Designing a minibinder against a TIGR00725 family protein

The edge of a β-strand poses a double problem: its backbone needs hydrogen-bond partners, while the nonpolar side chains around it need a complementary surface. The target here, a TIGR00725 family protein, presented such an edge between helices bearing hydrophobic residues and arginines. All structures were computer models, and all effects on binding were predicted from them rather than measured.

Target sequence: MRMLVAVCGSDADDAHLSSVALAVAERVGRGIAQRGGVLVCGGRGGVMRAACKGAKEMKGVTVGLLPDSKDEANEFVDIPLSTGLGMRRNFLVVSAADAVIAIGGRYRWVCR

Starting minibinder: QPLPIRVRRRPMRDDEDVLRALDEAGDRLERGGVPPPSTAFIVAVVKRSSRILAQPIDPDGIDEDVDALVDLILRLAA

Co-folded model of the target and the binder:
Amino acid sequence: MRMLVAVCGSDADDAHLSSVALAVAERVGRGIAQRGGVLVCGGRGGVMRAACKGAKEMKGVTVGLLPDSKDEANEFVDIPLSTGLGMRRNFLVVSAADAVIAIGGRYRWVCR
Amino acid sequence: QPLPIRVRRRPMRDDEDVLRALDEAGDRLERGGVPPPSTAFIVAVVKRSSRILAQPIDPDGIDEDVDALVDLILRLAA
Repeated sequence: MRMLVAVCGSDADDAHLSSVALAVAERVGRGIAQRGGVLVCGGRGGVMRAACKGAKEMKGVTVGLLPDSKDEANEFVDIPLSTGLGMRRNFLVVSAADAVIAIGGRYRWVCR
Repeated sequence: QPLPIRVRRRPMRDDEDVLRALDEAGDRLERGGVPPPSTAFIVAVVKRSSRILAQPIDPDGIDEDVDALVDLILRLAA
């Protein structure tokens, strides 16, 4: 059974999202995939998209738990799942995962 | 290992505890000093082992420090 690793962080609309956090997210995504983990996230942009991109660079599997619609999913999500839970979907991301990795400079963690 | 990794054990019985642990660890990193604008933070929880990891990542260390940290996280989760 493959390990599920959640990645959390700011969406693309956060004015404080840094290029370093995005580079870290991409590297985290690569690292998860290289070690056979499945990346789980909120499926939107910013940190989530960068981590999904990194996982895809290493031919990994990405799962997105979207707040309302699969149409919100970034282009690197393999398996987009609409939850209908809005912001409460963050609990599902955490609940599904064996480990949770939050990336930010000013956020404690965000699954957006 | 050029940067410290803070590893702690904390009982986490449910997902709300996990979220609280992430928030507390991130808040502690931010209060530990004004980080350079170019620093990012990684805070991680490993449920199986009840471990919290926290590490600042500087731009020069992204590849090495992130790889080492992800390796540790996944080994602790196994």

The binder's first strand paired through F41, V43 and V45 with the backbone of target G104, A102 and V100. Its first helix lay against target F91, V94 and S95, while its second followed the target helix bearing V24, R27, V28 and R35.

1. The first design combined D23P and K47F. Binder D23 had grazed target W109, while K47 had hydrogen-bonded to the backbone of target V94, S95, A97 and D98. The prediction was that this variant might well bind less tightly than the starting design, which remained the running best. F47 rested against target A97, D98 and V100, keeping only the main-chain bond to D98. Lost hydrogen bonds or a proline within the first helix could have been responsible.

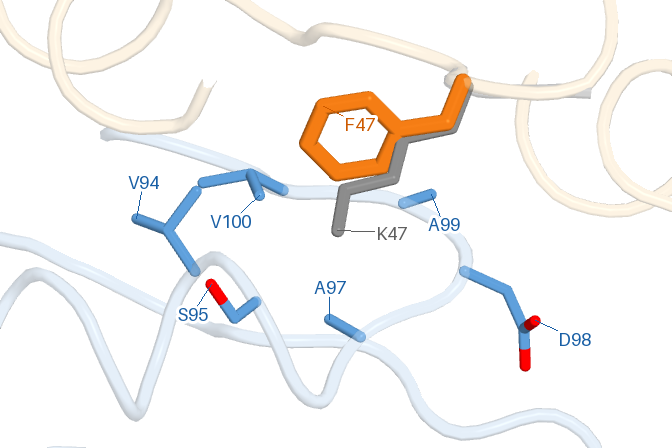
K47F beside target V94, S95 and A97 to V100, with the old side chain gray, the new one orange and target residues blue. Only one of the repeated predictions is pictured each time, with dashes for its possible hydrogen bonds; some don't hold up in repeat predictions, and the text doesn't count them.

2. K47Q replaced the same lysine, and L74E a binder leucine lying against target M3, V5 and R35. In the model, this looked like a large step backward. Neither new residue held a steady contact, and the binder shifted. Placing a carboxylate in a largely nonpolar patch was a plausible cause, although the two effects could not be separated.

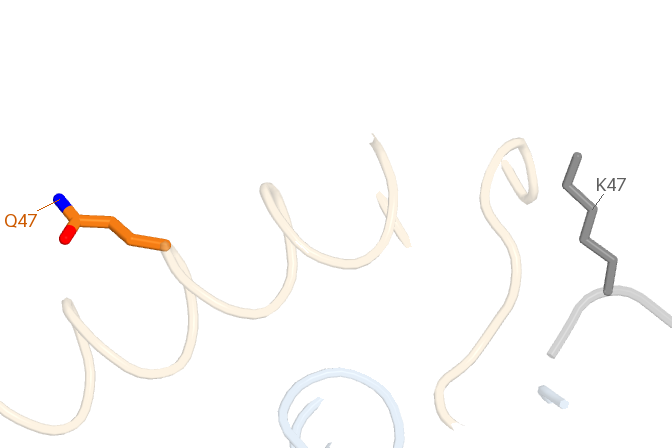
K47Q, with the earlier binder superimposed on the new pose and no target residue near enough to draw.

3. D15P and G26F altered the binder's first helix, where D15 had hydrogen-bonded to target S95 and G26 had lacked a steady partner. Under these substitutions, predicted binding was better, and the design became the running best. P15 nestled against target F91, V94 and S95, and F26 covered A102, G104 and W109. Binder V18 also reached target V100, and D23 formed a salt bridge with target R108. Greater nonpolar burial probably helped, though neither substitution could be credited alone.

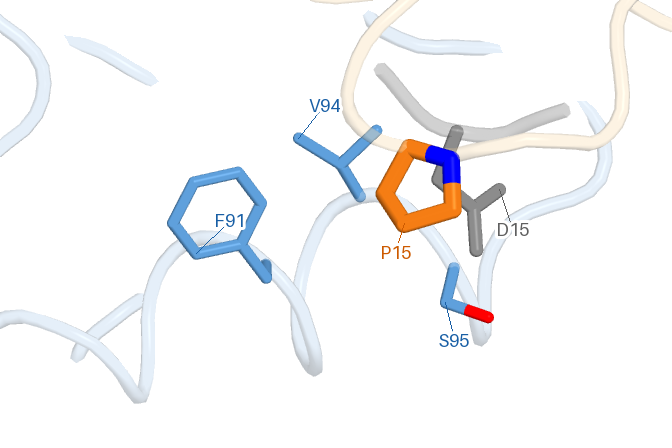
D15P with target F91, V94 and S95.

4. E16D shortened a side chain resting on target F91, and D27T replaced the partner in a salt bridge to target R108. By prediction, the variant might well bind as tightly as the running best, and it was not adopted. D16 only brushed F91, and both binder positions 23 and 27 lost their bridges to R108, suggesting that these ion pairs contributed little.

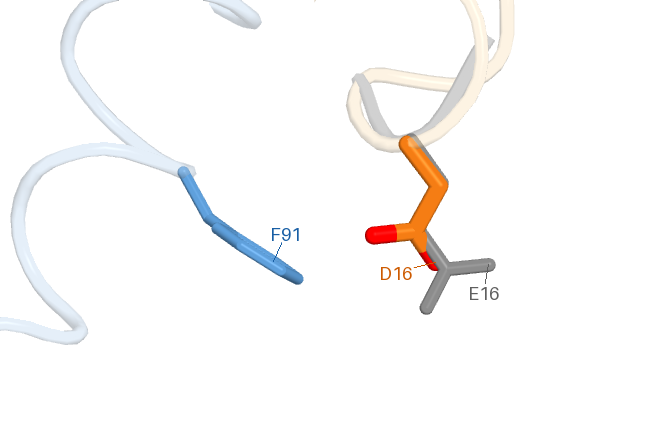
E16D with target F91.

5. K47P removed the lysine that bonded to the target backbone, and A78L enlarged a terminal residue that had skimmed target M3. The computed result looked like a wash, and neither was kept. P47 made only marginal contact, but L78 settled on M3, and binder R48 and D67 gained salt bridges to target D98 and R35. Either these gains compensated, or the lysine's bonds mattered less than they appeared to.

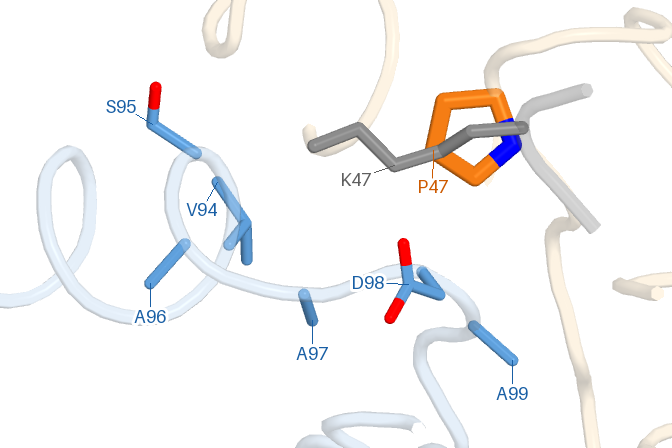
K47P with target V94 through A99.

6. V46L and I57L changed the binder's strands, where V46 had lightly touched target D98 and A99, and I57 had leaned on target V24. With this pair, predicted binding was worse. L57 still met V24, but binder A40 and A44 lost their packing against target A21 and I101. Since β-branched residues favor strands, the leucines may have loosened the sheet.

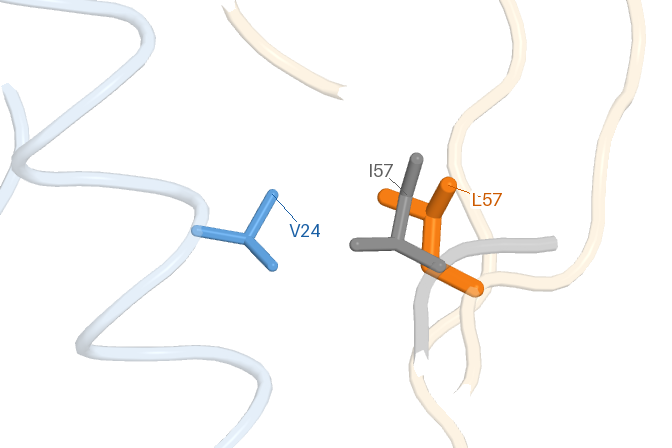
I57L with target V24.

7. D23F and K47Y put aromatic rings in place of the aspartate paired with target R108 and the lysine bonded to the target backbone. This variant was expected to bind far less tightly than the running best. No reliable binding arrangement emerged, so contacts could not explain the loss. Design 1 had changed the same two positions and also fared poorly.

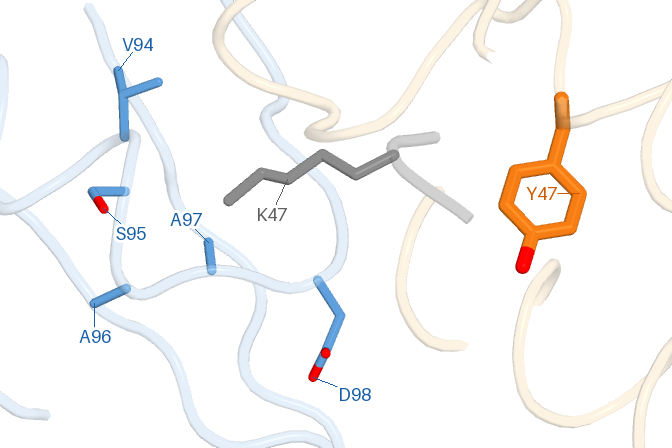
K47Y superimposed on the earlier design's pose, with target V94 through D98.

8. F41V changed a residue whose backbone bonded to target G104, and D71W one that formed a salt bridge with target R35. The modelled exchange looked even, and the running best stood. V41 kept the bond, as suited a main-chain interaction, and W71 lay against R35. Packing on the arginine may have made up for the lost charge pairing.

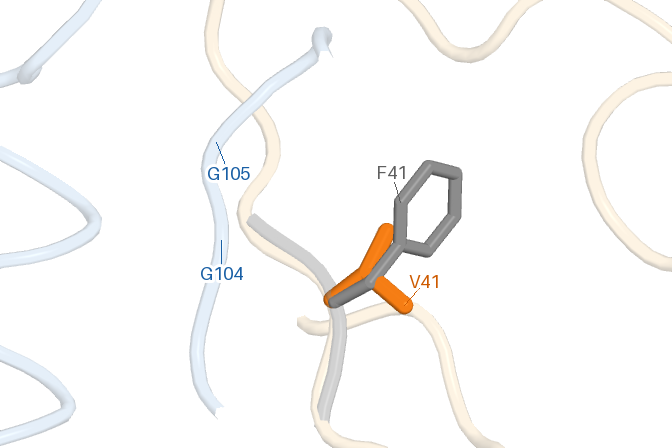
F41V with target G104 and G105.

9. T39R altered a loop residue at the fringe of target G105 and R106, while L74M replaced the leucine against target M3, V5 and R35. Under these substitutions, predicted binding was far worse. The binder could not be placed with confidence, leaving the cause open. Repulsion between the new arginine and target R106 was one possibility, and methionine's greater flexibility another.

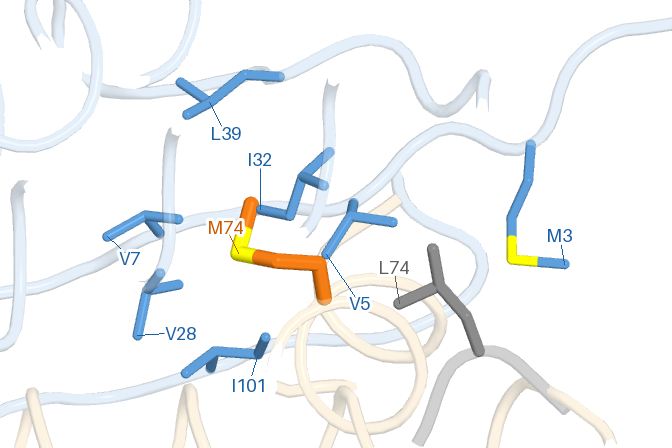
L74M overlaid on the earlier design's pose, with target M3, V5, V7, V28, I32, L39 and I101.

10. A40G and I42F lay in the pairing strand, where A40 had contacted target V20 and A21, and I42 target V24. The model suggested that this variant might well bind less tightly than the running best. G40 scarcely reached V20, F42 met target V28 and I101 instead of V24, and binder I62 lost its packing on target R27. A more flexible strand or crowding by the ring could have accounted for this.

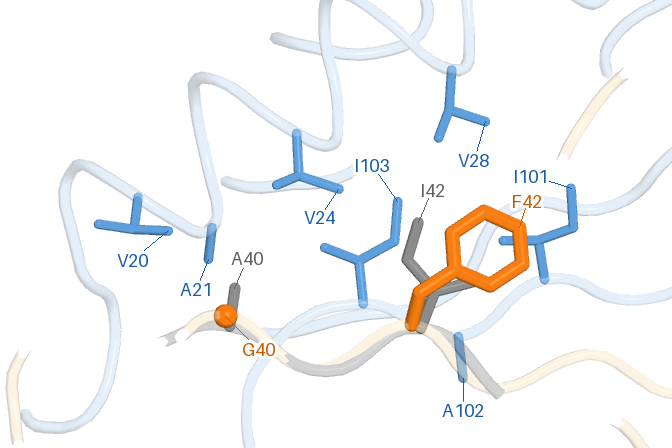
I42F and A40G with target V20, A21, V24, V28 and I101 to I103.

11. P37E replaced a loop proline that had grazed target R106, and L74F enlarged the leucine against target M3, V5 and R35. The prediction looked like a draw, and neither was retained. E37 found no steady partner, while F74 kept the leucine's contacts and added target I32 and G37. Binder V70 lost I32, so the ring may merely have redistributed the packing.

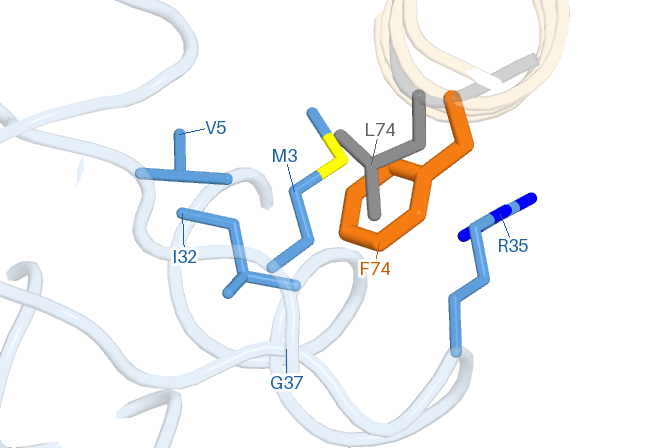
L74F with target M3, V5, I32, R35 and G37.

12. L3P changed a binder loop residue with no steady target contact, and I73V trimmed a side chain resting on target I101. With these substitutions, computed binding was better, and the design became the running best. P3 remained unengaged and V73 still met I101. Binder I42 moved from target V24 to I101 and I103, and F41 regained target G105. The smaller valine may have let the strand settle, although loop stiffening by proline could also have contributed.

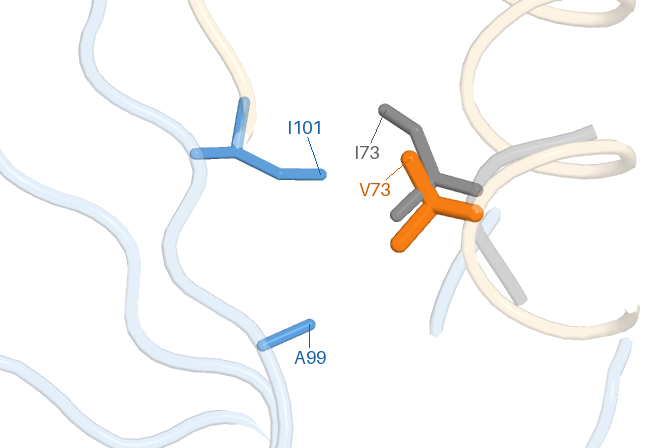
I73V with target A99 and I101.

13. F41L replaced the residue bonded to target G104 and lying on G105, while V66I enlarged one set among target V24, R27 and V28. The variant was predicted to bind about as tightly as the running best, and was set aside. L41 kept the backbone bond and I66 the same neighbors, although packing on target G105 and between binder V73 and target I101 was lost. Both positions seemed to tolerate modest nonpolar exchanges.

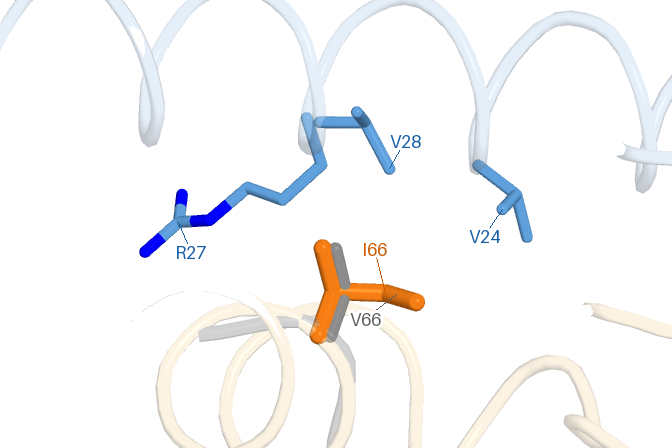
V66I with target V24, R27 and V28.

14. E16I replaced the glutamate on target F91, and A44S added a hydroxyl to a strand residue just touching target V100 and I101. In the model, this looked like a major setback. I16 had no steady contact, S44 remained marginal, and binder I42 lost target I101 and I103. A hydroxyl in nonpolar surroundings may have disturbed the strand, though a cost from I16 could not be excluded.

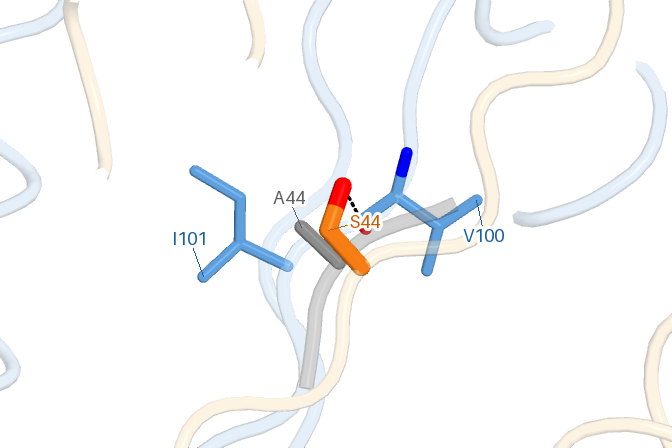
A44S with target V100 and I101.

15. L22V shortened a leucine against target W109, and V43D put a charge on the residue whose backbone paired with target A102. Under this pair, expected binding was much worse, and no dependable model of the complex resulted. Aspartate is a poor strand former and costly to bury, and valine suits helices less than leucine, but no contacts were available to test either explanation.

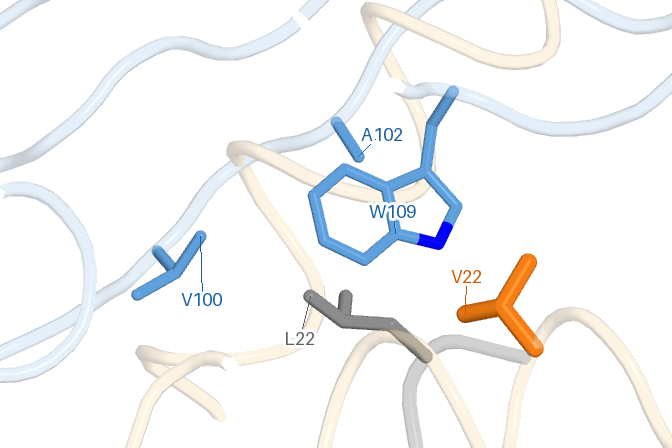
L22V placed on the earlier design's pose, with target V100, A102 and W109.

16. D27E lengthened a residue by then without a steady target partner, and A78E replaced the alanine skimming target M3. The predicted effect looked neutral, and the running best was retained. E27 stayed unengaged and E78 lay against M3. As with leucine in design 5, added contact at the terminus brought no evident gain, perhaps because it was peripheral.

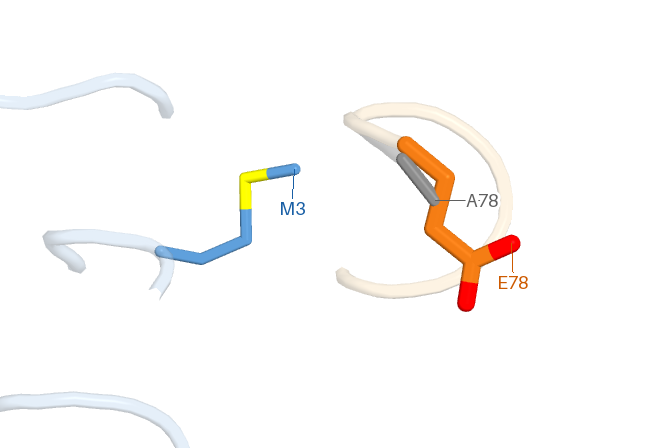
A78E with target M3.

Design 12 was the best overall. It carried L3P, D15P, G26F and I73V, had a confidently modelled interface, and was predicted to bind better than the start.

Final sequence: QPPPIRVRRRPMRDPEDVLRALDEAFDRLERGGVPPPSTAFIVAVVKRSSRILAQPIDPDGIDEDVDALVDLVLRLAA

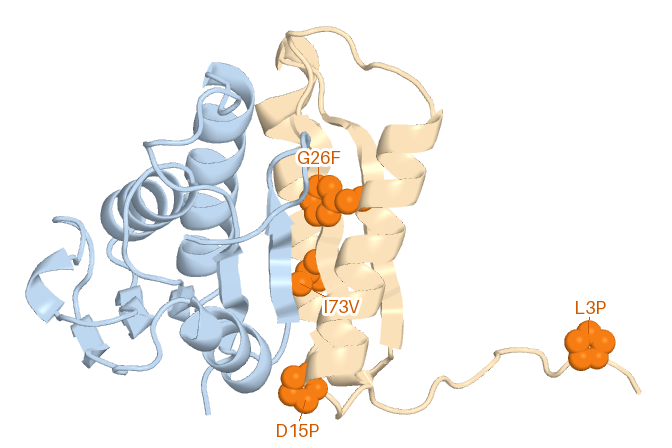
The final complex, with the target pale blue, the binder pale orange and side chains differing from the start as orange spheres.

The predictions favored a binder that paired its backbone at positions 41, 43 and 45 with the target's strand and placed nonpolar surfaces on both sides. On one side, binder P15, V18 and L19 covered the region around target F91 and V94, while L22 and aromatic F26 met target W109. On the other, binder A40, I42, I57, I62, V66, V70, a compact V73 and leucine or phenylalanine at 74 fitted the target's helix and sheet. Binder D63, D67 and D71 complemented target R27 and R35, although tryptophan was tolerated at 71 and bridges to target R108 appeared dispensable. Lysine remained a sound choice at 47, where only the proline-containing variant held level.

The predictions disfavored designs with acidic or polar residues at binder positions 43, 44 or 74, glycine at 40 with a ring at 42, leucines at 46 and 57, arginine at 39 with methionine at 74, or joint replacement of D23 and K47. Because every substitution was tried with a partner, each preference at a single position remained an inference.